The target is the ribonuclease VapC from Actinomycetota, possibly one domain of it: MTVAYLDTSAAVKLLVEEPESAALVDTLTAMPNLRLAASWLLHTELHCAAGRHPDAIDADAVRTVLDTIDLVDLTRGDMIAAGTLAPLRSNEAIHLAVAIRLGIDDVVTYDQELADAARRAGLGVMSPR

The starting binder is a nanobody, numbered sequentially rather than by an antibody scheme: QVQLQESGGGLVQAGGSLRLSCAASGNTSNLLAMGWYRQAPGKERELVASILVTGIAYYADSVKGRFTISRDNAKNTVYLQMNSLKPEDTAVYYCAAKLGGSGSFGLTDEEAYNYWGQGTQVTVSS

The site is mostly helical. It combines the target's nonpolar L14, L15, V25, L28 and V65 with polar and charged neighbors such as E17, D26, T29, R63, T64, D67 and T68, and borders a strand running through L34 and L36.

In the nanobody's CDR1, the S29 backbone hydrogen-bonds to target R63, and L32 rests on T64. In CDR2, T54 hydrogen-bonds to the target's L14 backbone, I56 covers L14, E17, S21 and V25, and Y58 lies against D26 and T29. In CDR3, F105 sits among the target's L14, L28, L36, V65, T68 and I69, while the backbones of G101 and L107 hydrogen-bond to T68 and T29, respectively.

All structures and changes in binding described here are computed, not measured. Each step makes substitutions in the best binder so far, called the reference, and is judged against it.

When G101Q and L107Q are modeled together, the complex is greatly destabilized. No reliable pose emerges, so the fate of the backbone hydrogen bonds to target T68 and T29 is unknown, and the loss cannot be assigned to either glutamine. The starting design remains the reference.

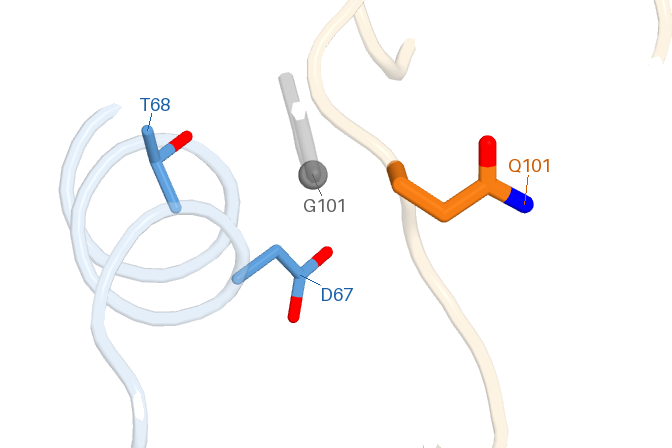
G101Q near target D67 and T68, with the variant laid onto the earlier pose, the old side chain in gray, the new in orange and target residues in blue. These views use one predicted model apiece and draw its polar contacts as dashes; the text counts only contacts that most of the models share.

Of the reference and the L32F variant, the better predicted binder is the variant. Leucine reaches only the target's T64, whereas phenylalanine also covers V65 and T68, suggesting that the broad ring fills this helical surface more fully. CDR3 adjusts: F105 gives up V65 and T68, and G101 trades its hydrogen bond to T68 for a backbone pairing with D67. L32F is carried forward.

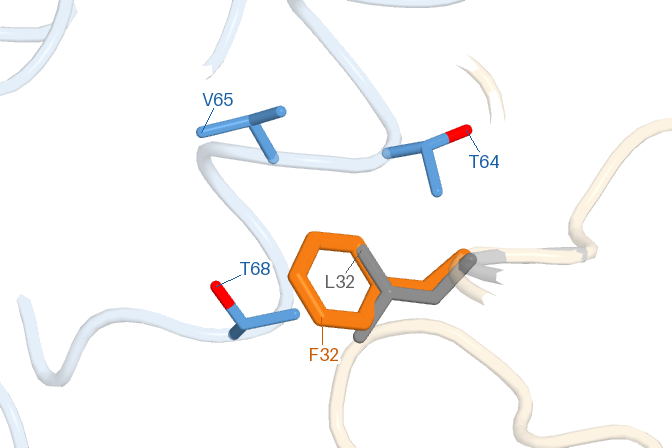
L32F with target T64, V65 and T68.

For the T54S and I56L variant, predicted affinity stays about level. Serine keeps the hydrogen bond to the target's L14 backbone and the contact with L15, but no longer packs against L14. Leucine meets the same residues as isoleucine did. Binder V53 settles on target A61 and T64, and binder S104 bonds to the L34 backbone, without a net benefit. Neither substitution is kept.

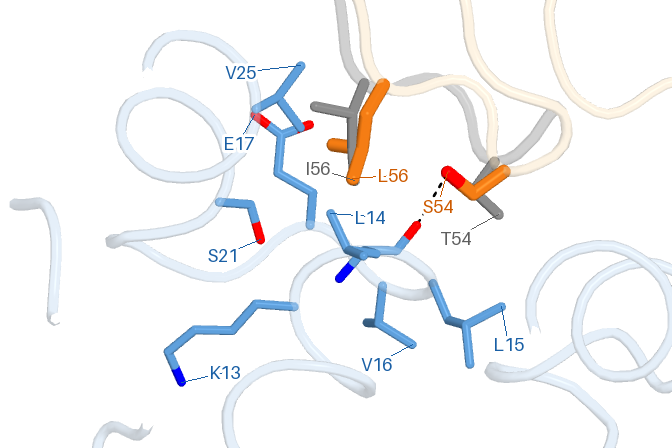
I56L and T54S with target K13 through E17, S21 and V25.

T54N with G103N is flagged for a possible large loss of affinity. N54 still lies against the target's L14 and L15, but its hydrogen bond moves from the backbone of L14 to that of K13. Position 103 only grazes the target, before and after. Binder N30 and L52 gain contacts, so the interface does not explain the loss. Replacing the glycine may strain CDR3, although the pair cannot be separated.

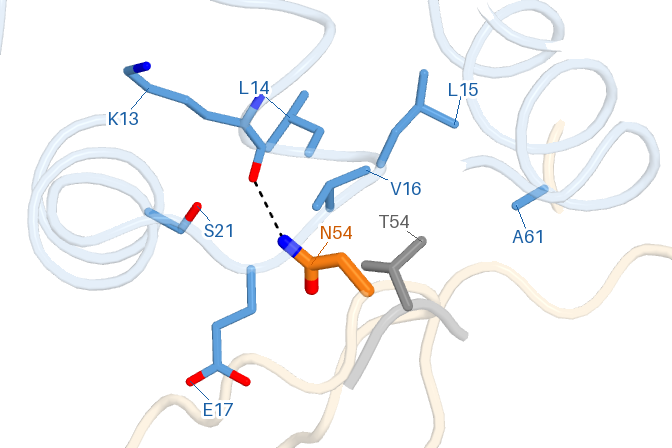
T54N with target K13 through E17, S21 and A61.

Once G106P is introduced, the nanobody becomes a weaker binder in the model. Glycine hardly reaches the target's L34, while proline presses against both L34 and T29. Proline also restricts the backbone and removes its amide hydrogen, which may cost the loop more than the added contact returns. The glycine stays.

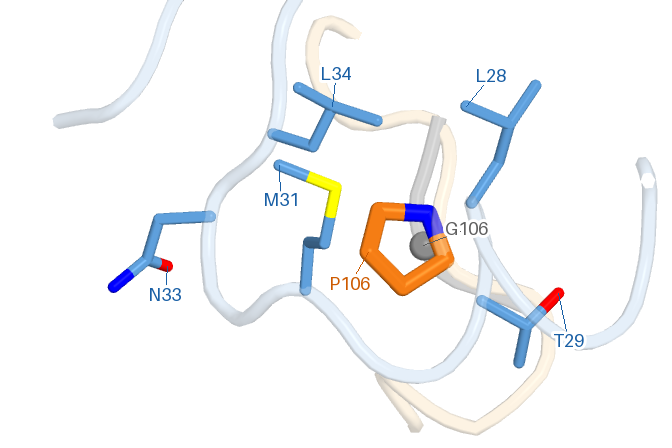
G106P with target L28, T29, M31, N33 and L34.

With T54S and G101R, predicted binding gets better. S54 again keeps its hydrogen bond to the target's L14 backbone, and binder V53 again meets A61 and T64, while binder Y58 extends to V25. R101 loses the glycine's backbone pairing with target D67 and only brushes that residue. A positive charge near the aspartate could help, but no salt bridge is seen, and neither substitution is tested alone. Both enter the reference.

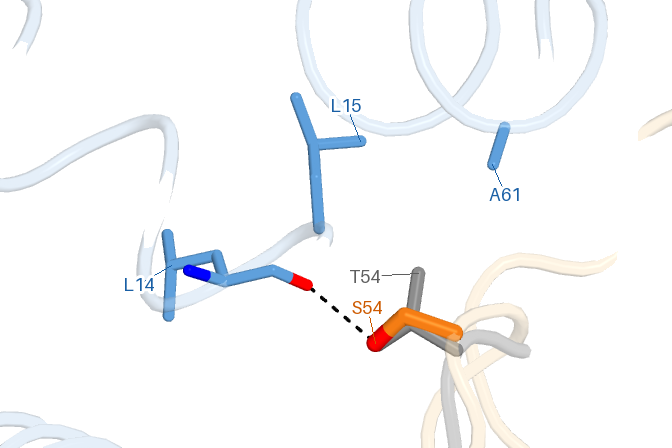
T54S with target L14, L15 and A61.

When L107I is modeled, the complex is destabilized. Leucine makes only glancing contact with the target's V25 and T29, whereas isoleucine packs against T29, so lost contact is an unlikely cause. Leucine's shape may matter for supporting the loop itself, and it is retained.

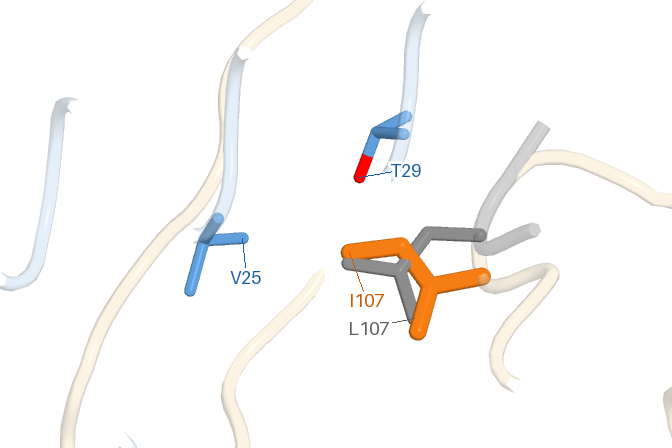
L107I with target V25 and T29.

Between the reference and the S29R variant, the prediction favors neither. Arginine preserves the backbone hydrogen bond to target R63 and adds a salt bridge to D60. It also brings its charge close to that of R63, and binder F32 and V53 lose contact with T64. These effects plausibly cancel, and the serine stays.

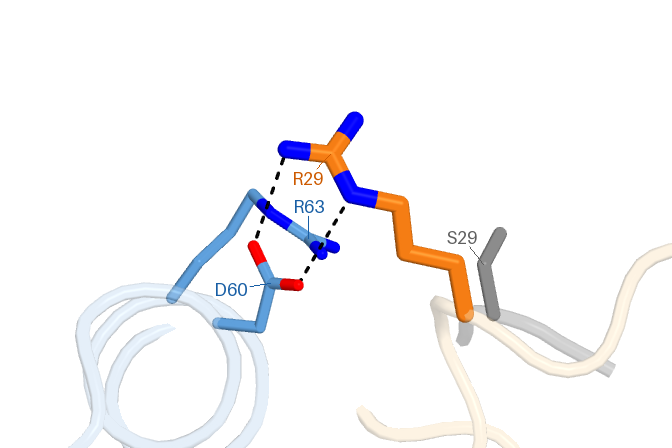
S29R with target D60 and R63.

For the Y58T and F105Y variant, predicted affinity falls sharply. Threonine keeps the target's V25 but cannot span D26 and T29 as tyrosine does. Y105 holds L28 and L36 and hydrogen-bonds to T68, but leaves L14 and T29. Despite some new contacts elsewhere, binder N30 loses its hydrogen bond to R63, and binder K64 its salt bridge to D26. Reduced coverage at 58 or a hydroxyl in the nonpolar patch at 105 could be responsible. The reference stands.

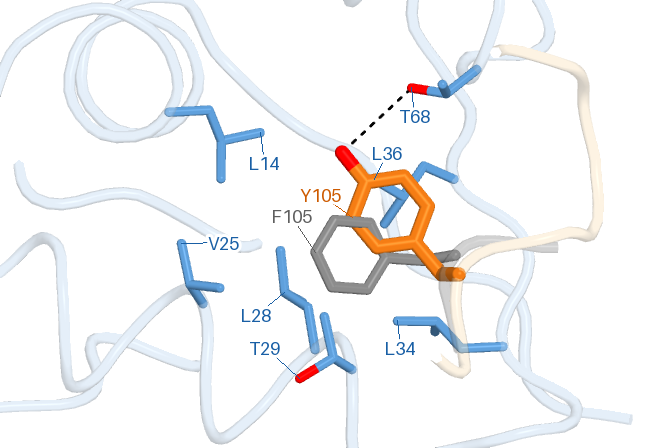
F105Y with target L14, V25, L28, T29, L34, L36 and T68.

The flag on G100Y with L107G is a possible steep drop in affinity. Both original residues touch the target only lightly, G100 at T64, D67 and T68, yet the variant has no dependable pose. A ring in place of a glycine may crowd the helix, and removing the leucine may loosen CDR3. The pair is discarded.

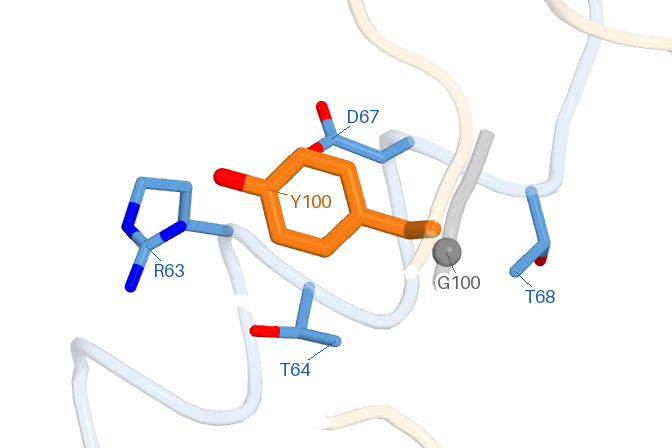
G100Y near target R63, T64, D67 and T68, with the variant laid onto the earlier pose.

Once G55F and L107V are introduced, the nanobody is expected to bind far more weakly. Position 55 has no lasting target contact as either residue. V107 packs against the target's T29, and binder T108 gains a hydrogen bond to its backbone. The result echoes L107I, but losing the glycine could also distort the CDR2 turn. Neither is kept.

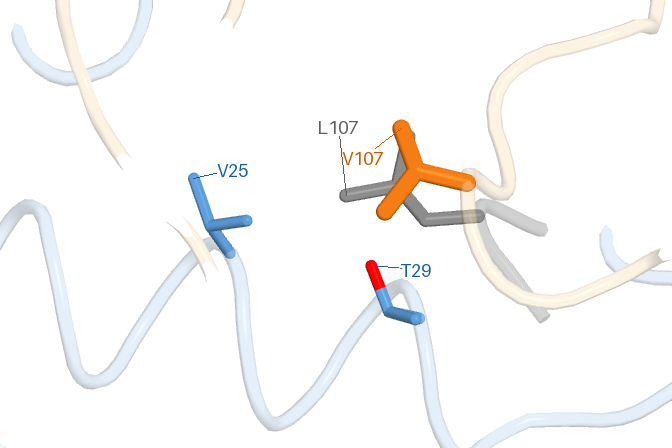
L107V with target V25 and T29.

With G55E and G100N, modeled binding gets much worse. E55 just reaches the target's E17, a like charge. N100 turns a light touch into packing on T64 and D67 and hydrogen bonds to D67 and T68, and binder R101 forms a salt bridge with D67. Against this, binder V53 leaves A61 and Y58 leaves V25. The new polar bonds may not repay the loss of nonpolar contact and of both glycines, and the reference is unchanged.

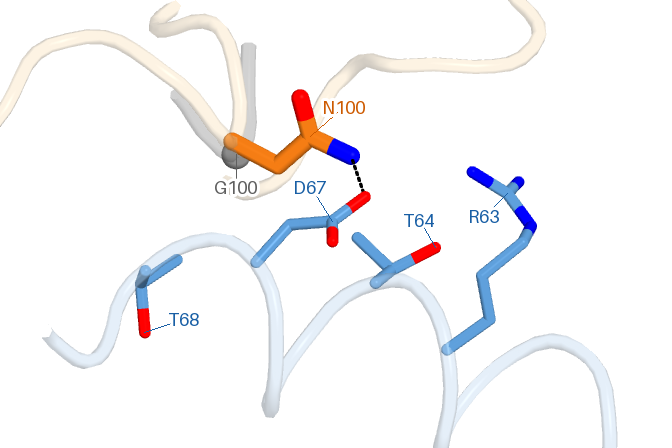
G100N with target R63, T64, D67 and T68.

When G103D and F105D are modeled, the complex is severely destabilized, and no trustworthy pose is found. In the reference, G103 skims target R35, and F105 lies against L14, L28, T29 and L36. Burying a carboxylate among leucines would be costly, though the aspartate at 103 may contribute too. Both are dropped.

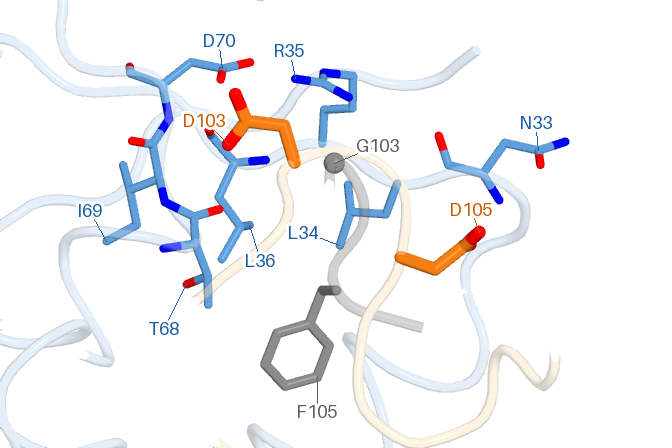
F105D and G103D near target N33 through L36 and T68 through D70, with the variant laid onto the earlier pose.

Of the reference and the variant carrying S54W and G103Y, the reference is predicted to bind far better. The variant cannot be placed with confidence. Serine fits close against the target's L14 backbone and L15, and either that spot or the glycine's position may lack room for an aromatic ring. The small residues stay.

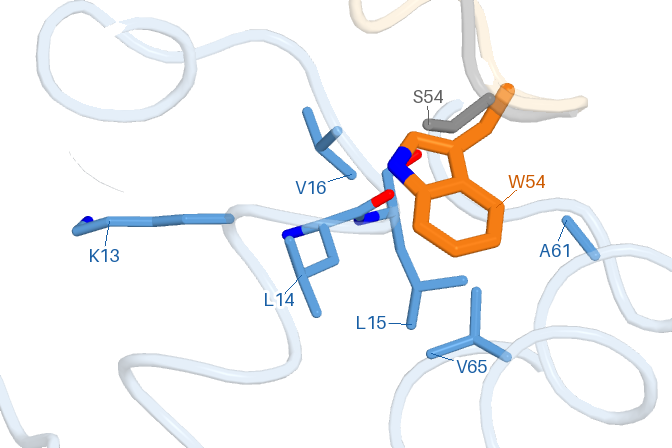
S54W near target K13 through V16, A61 and V65, with the variant laid onto the earlier pose.

For the V53L and S54K variant, computed affinity falls a long way. L53 meets the target's A61 and T64 just as valine does. K54 keeps L15 and reaches target D58 for a salt bridge, but forfeits the hydrogen bond to L14. Binder S29 and N30 lose their bonds to R63, and binder Y58 leaves V25, suggesting that the longer side chains shift the neighboring loops. Neither is adopted.

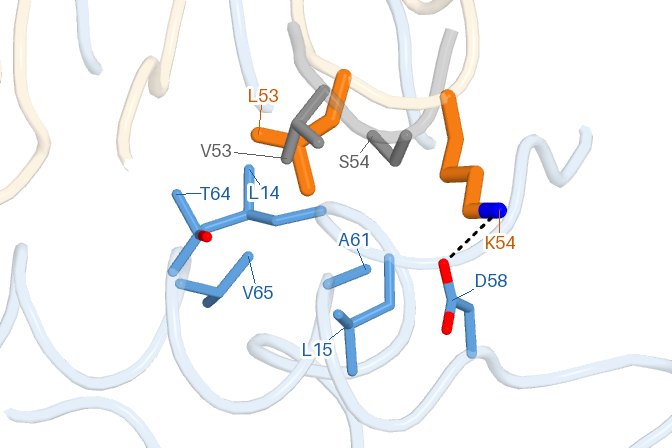
S54K and V53L with target L14, L15, D58, A61, T64 and V65.

I56T with F105L is flagged for a possible gain in affinity. T56 leaves the target's L14 and E17, keeps S21 and V25, and adds A22. L105 keeps L28 and L36 while exchanging L14 and T29 for V25. Binder L52 also reaches V25, S54 meets V16, and S29 meets D60. Lost are the bond from S29 to R63, the contact of V53 with T64, and the salt bridge from binder K64 to D26. The smaller pair may let the loops close around V25, though neither can be credited alone. Both are carried forward.

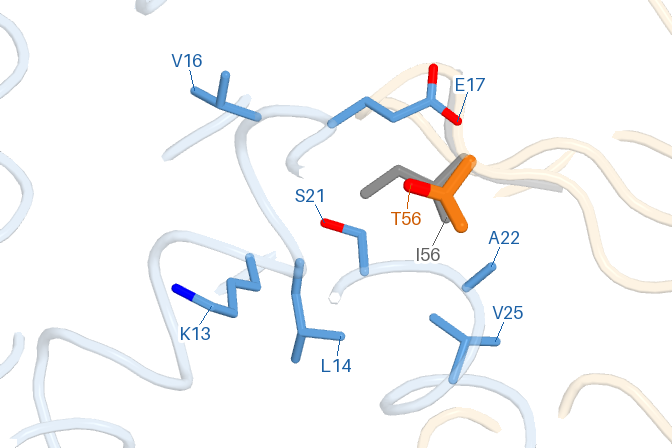
I56T with target K13, L14, V16, E17, S21, A22 and V25.

Once L31V and T56A are introduced, predicted binding becomes much weaker. Position 31 only brushes the target's T64 either way. Alanine keeps S21 but loses A22 and V25, while binder S54 gains a backbone pairing with E17. The lost packing is a plausible cause, although an effect of V31 on CDR1 cannot be excluded. The reference is retained.

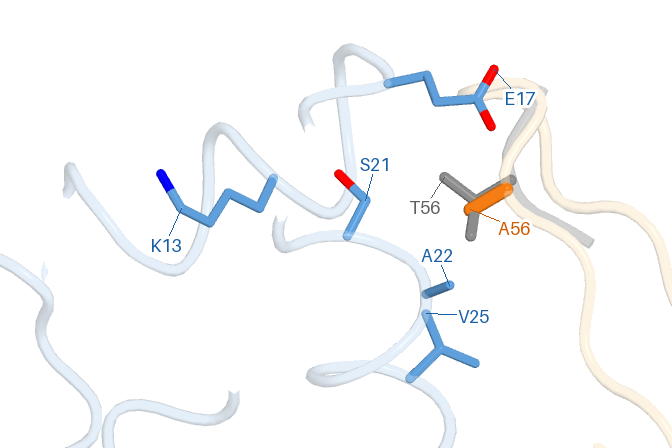
T56A with target K13, E17, S21, A22 and V25.

The best design overall carries L32F, T54S, I56T, G101R and F105L. Its interface is modeled with confidence, and it is predicted to bind far better than the starting nanobody: QVQLQESGGGLVQAGGSLRLSCAASGNTSNLFAMGWYRQAPGKERELVASILVSGTAYYADSVKGRFTISRDNAKNTVYLQMNSLKPEDTAVYYCAAKLGRSGSLGLTDEEAYNYWGQGTQVTVSS

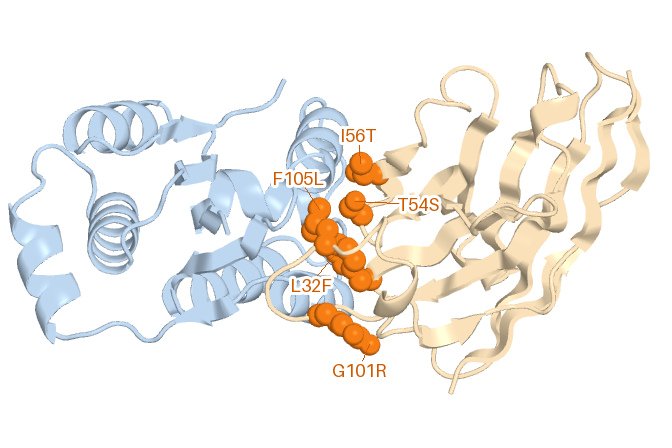
The final complex, with the target in pale blue, the binder in pale orange and the side chains that differ from the start as orange spheres.

The predictions favor a binder that fits closely over the target's helices. Binder position 32 benefits from an aromatic ring across T64, V65 and T68, the only gain traced to a single substitution. Position 105 suits a nonpolar side chain against L28 and L36, with leucine in the best design. Binder L52, T56, Y58 and L105 together surround the target's V25, with tyrosine also spanning D26 and T29. Position 56 appears to need more bulk than alanine, while 54, beside target L15, does best with a small hydroxyl side chain. The backbone of binder residues 102 to 104 hydrogen-bonds to target L36, D67 and T68, and arginine is accommodated at 101.

The predictions disfavor large side chains at 54, polar ones at 105, and replacement of L107 or the glycines at 55, 100, 103 and 106, although much of that evidence comes from paired substitutions. Added salt bridges and hydrogen bonds bring no predicted gain in the steps where existing packing is lost with them, such as those at 29 and 100.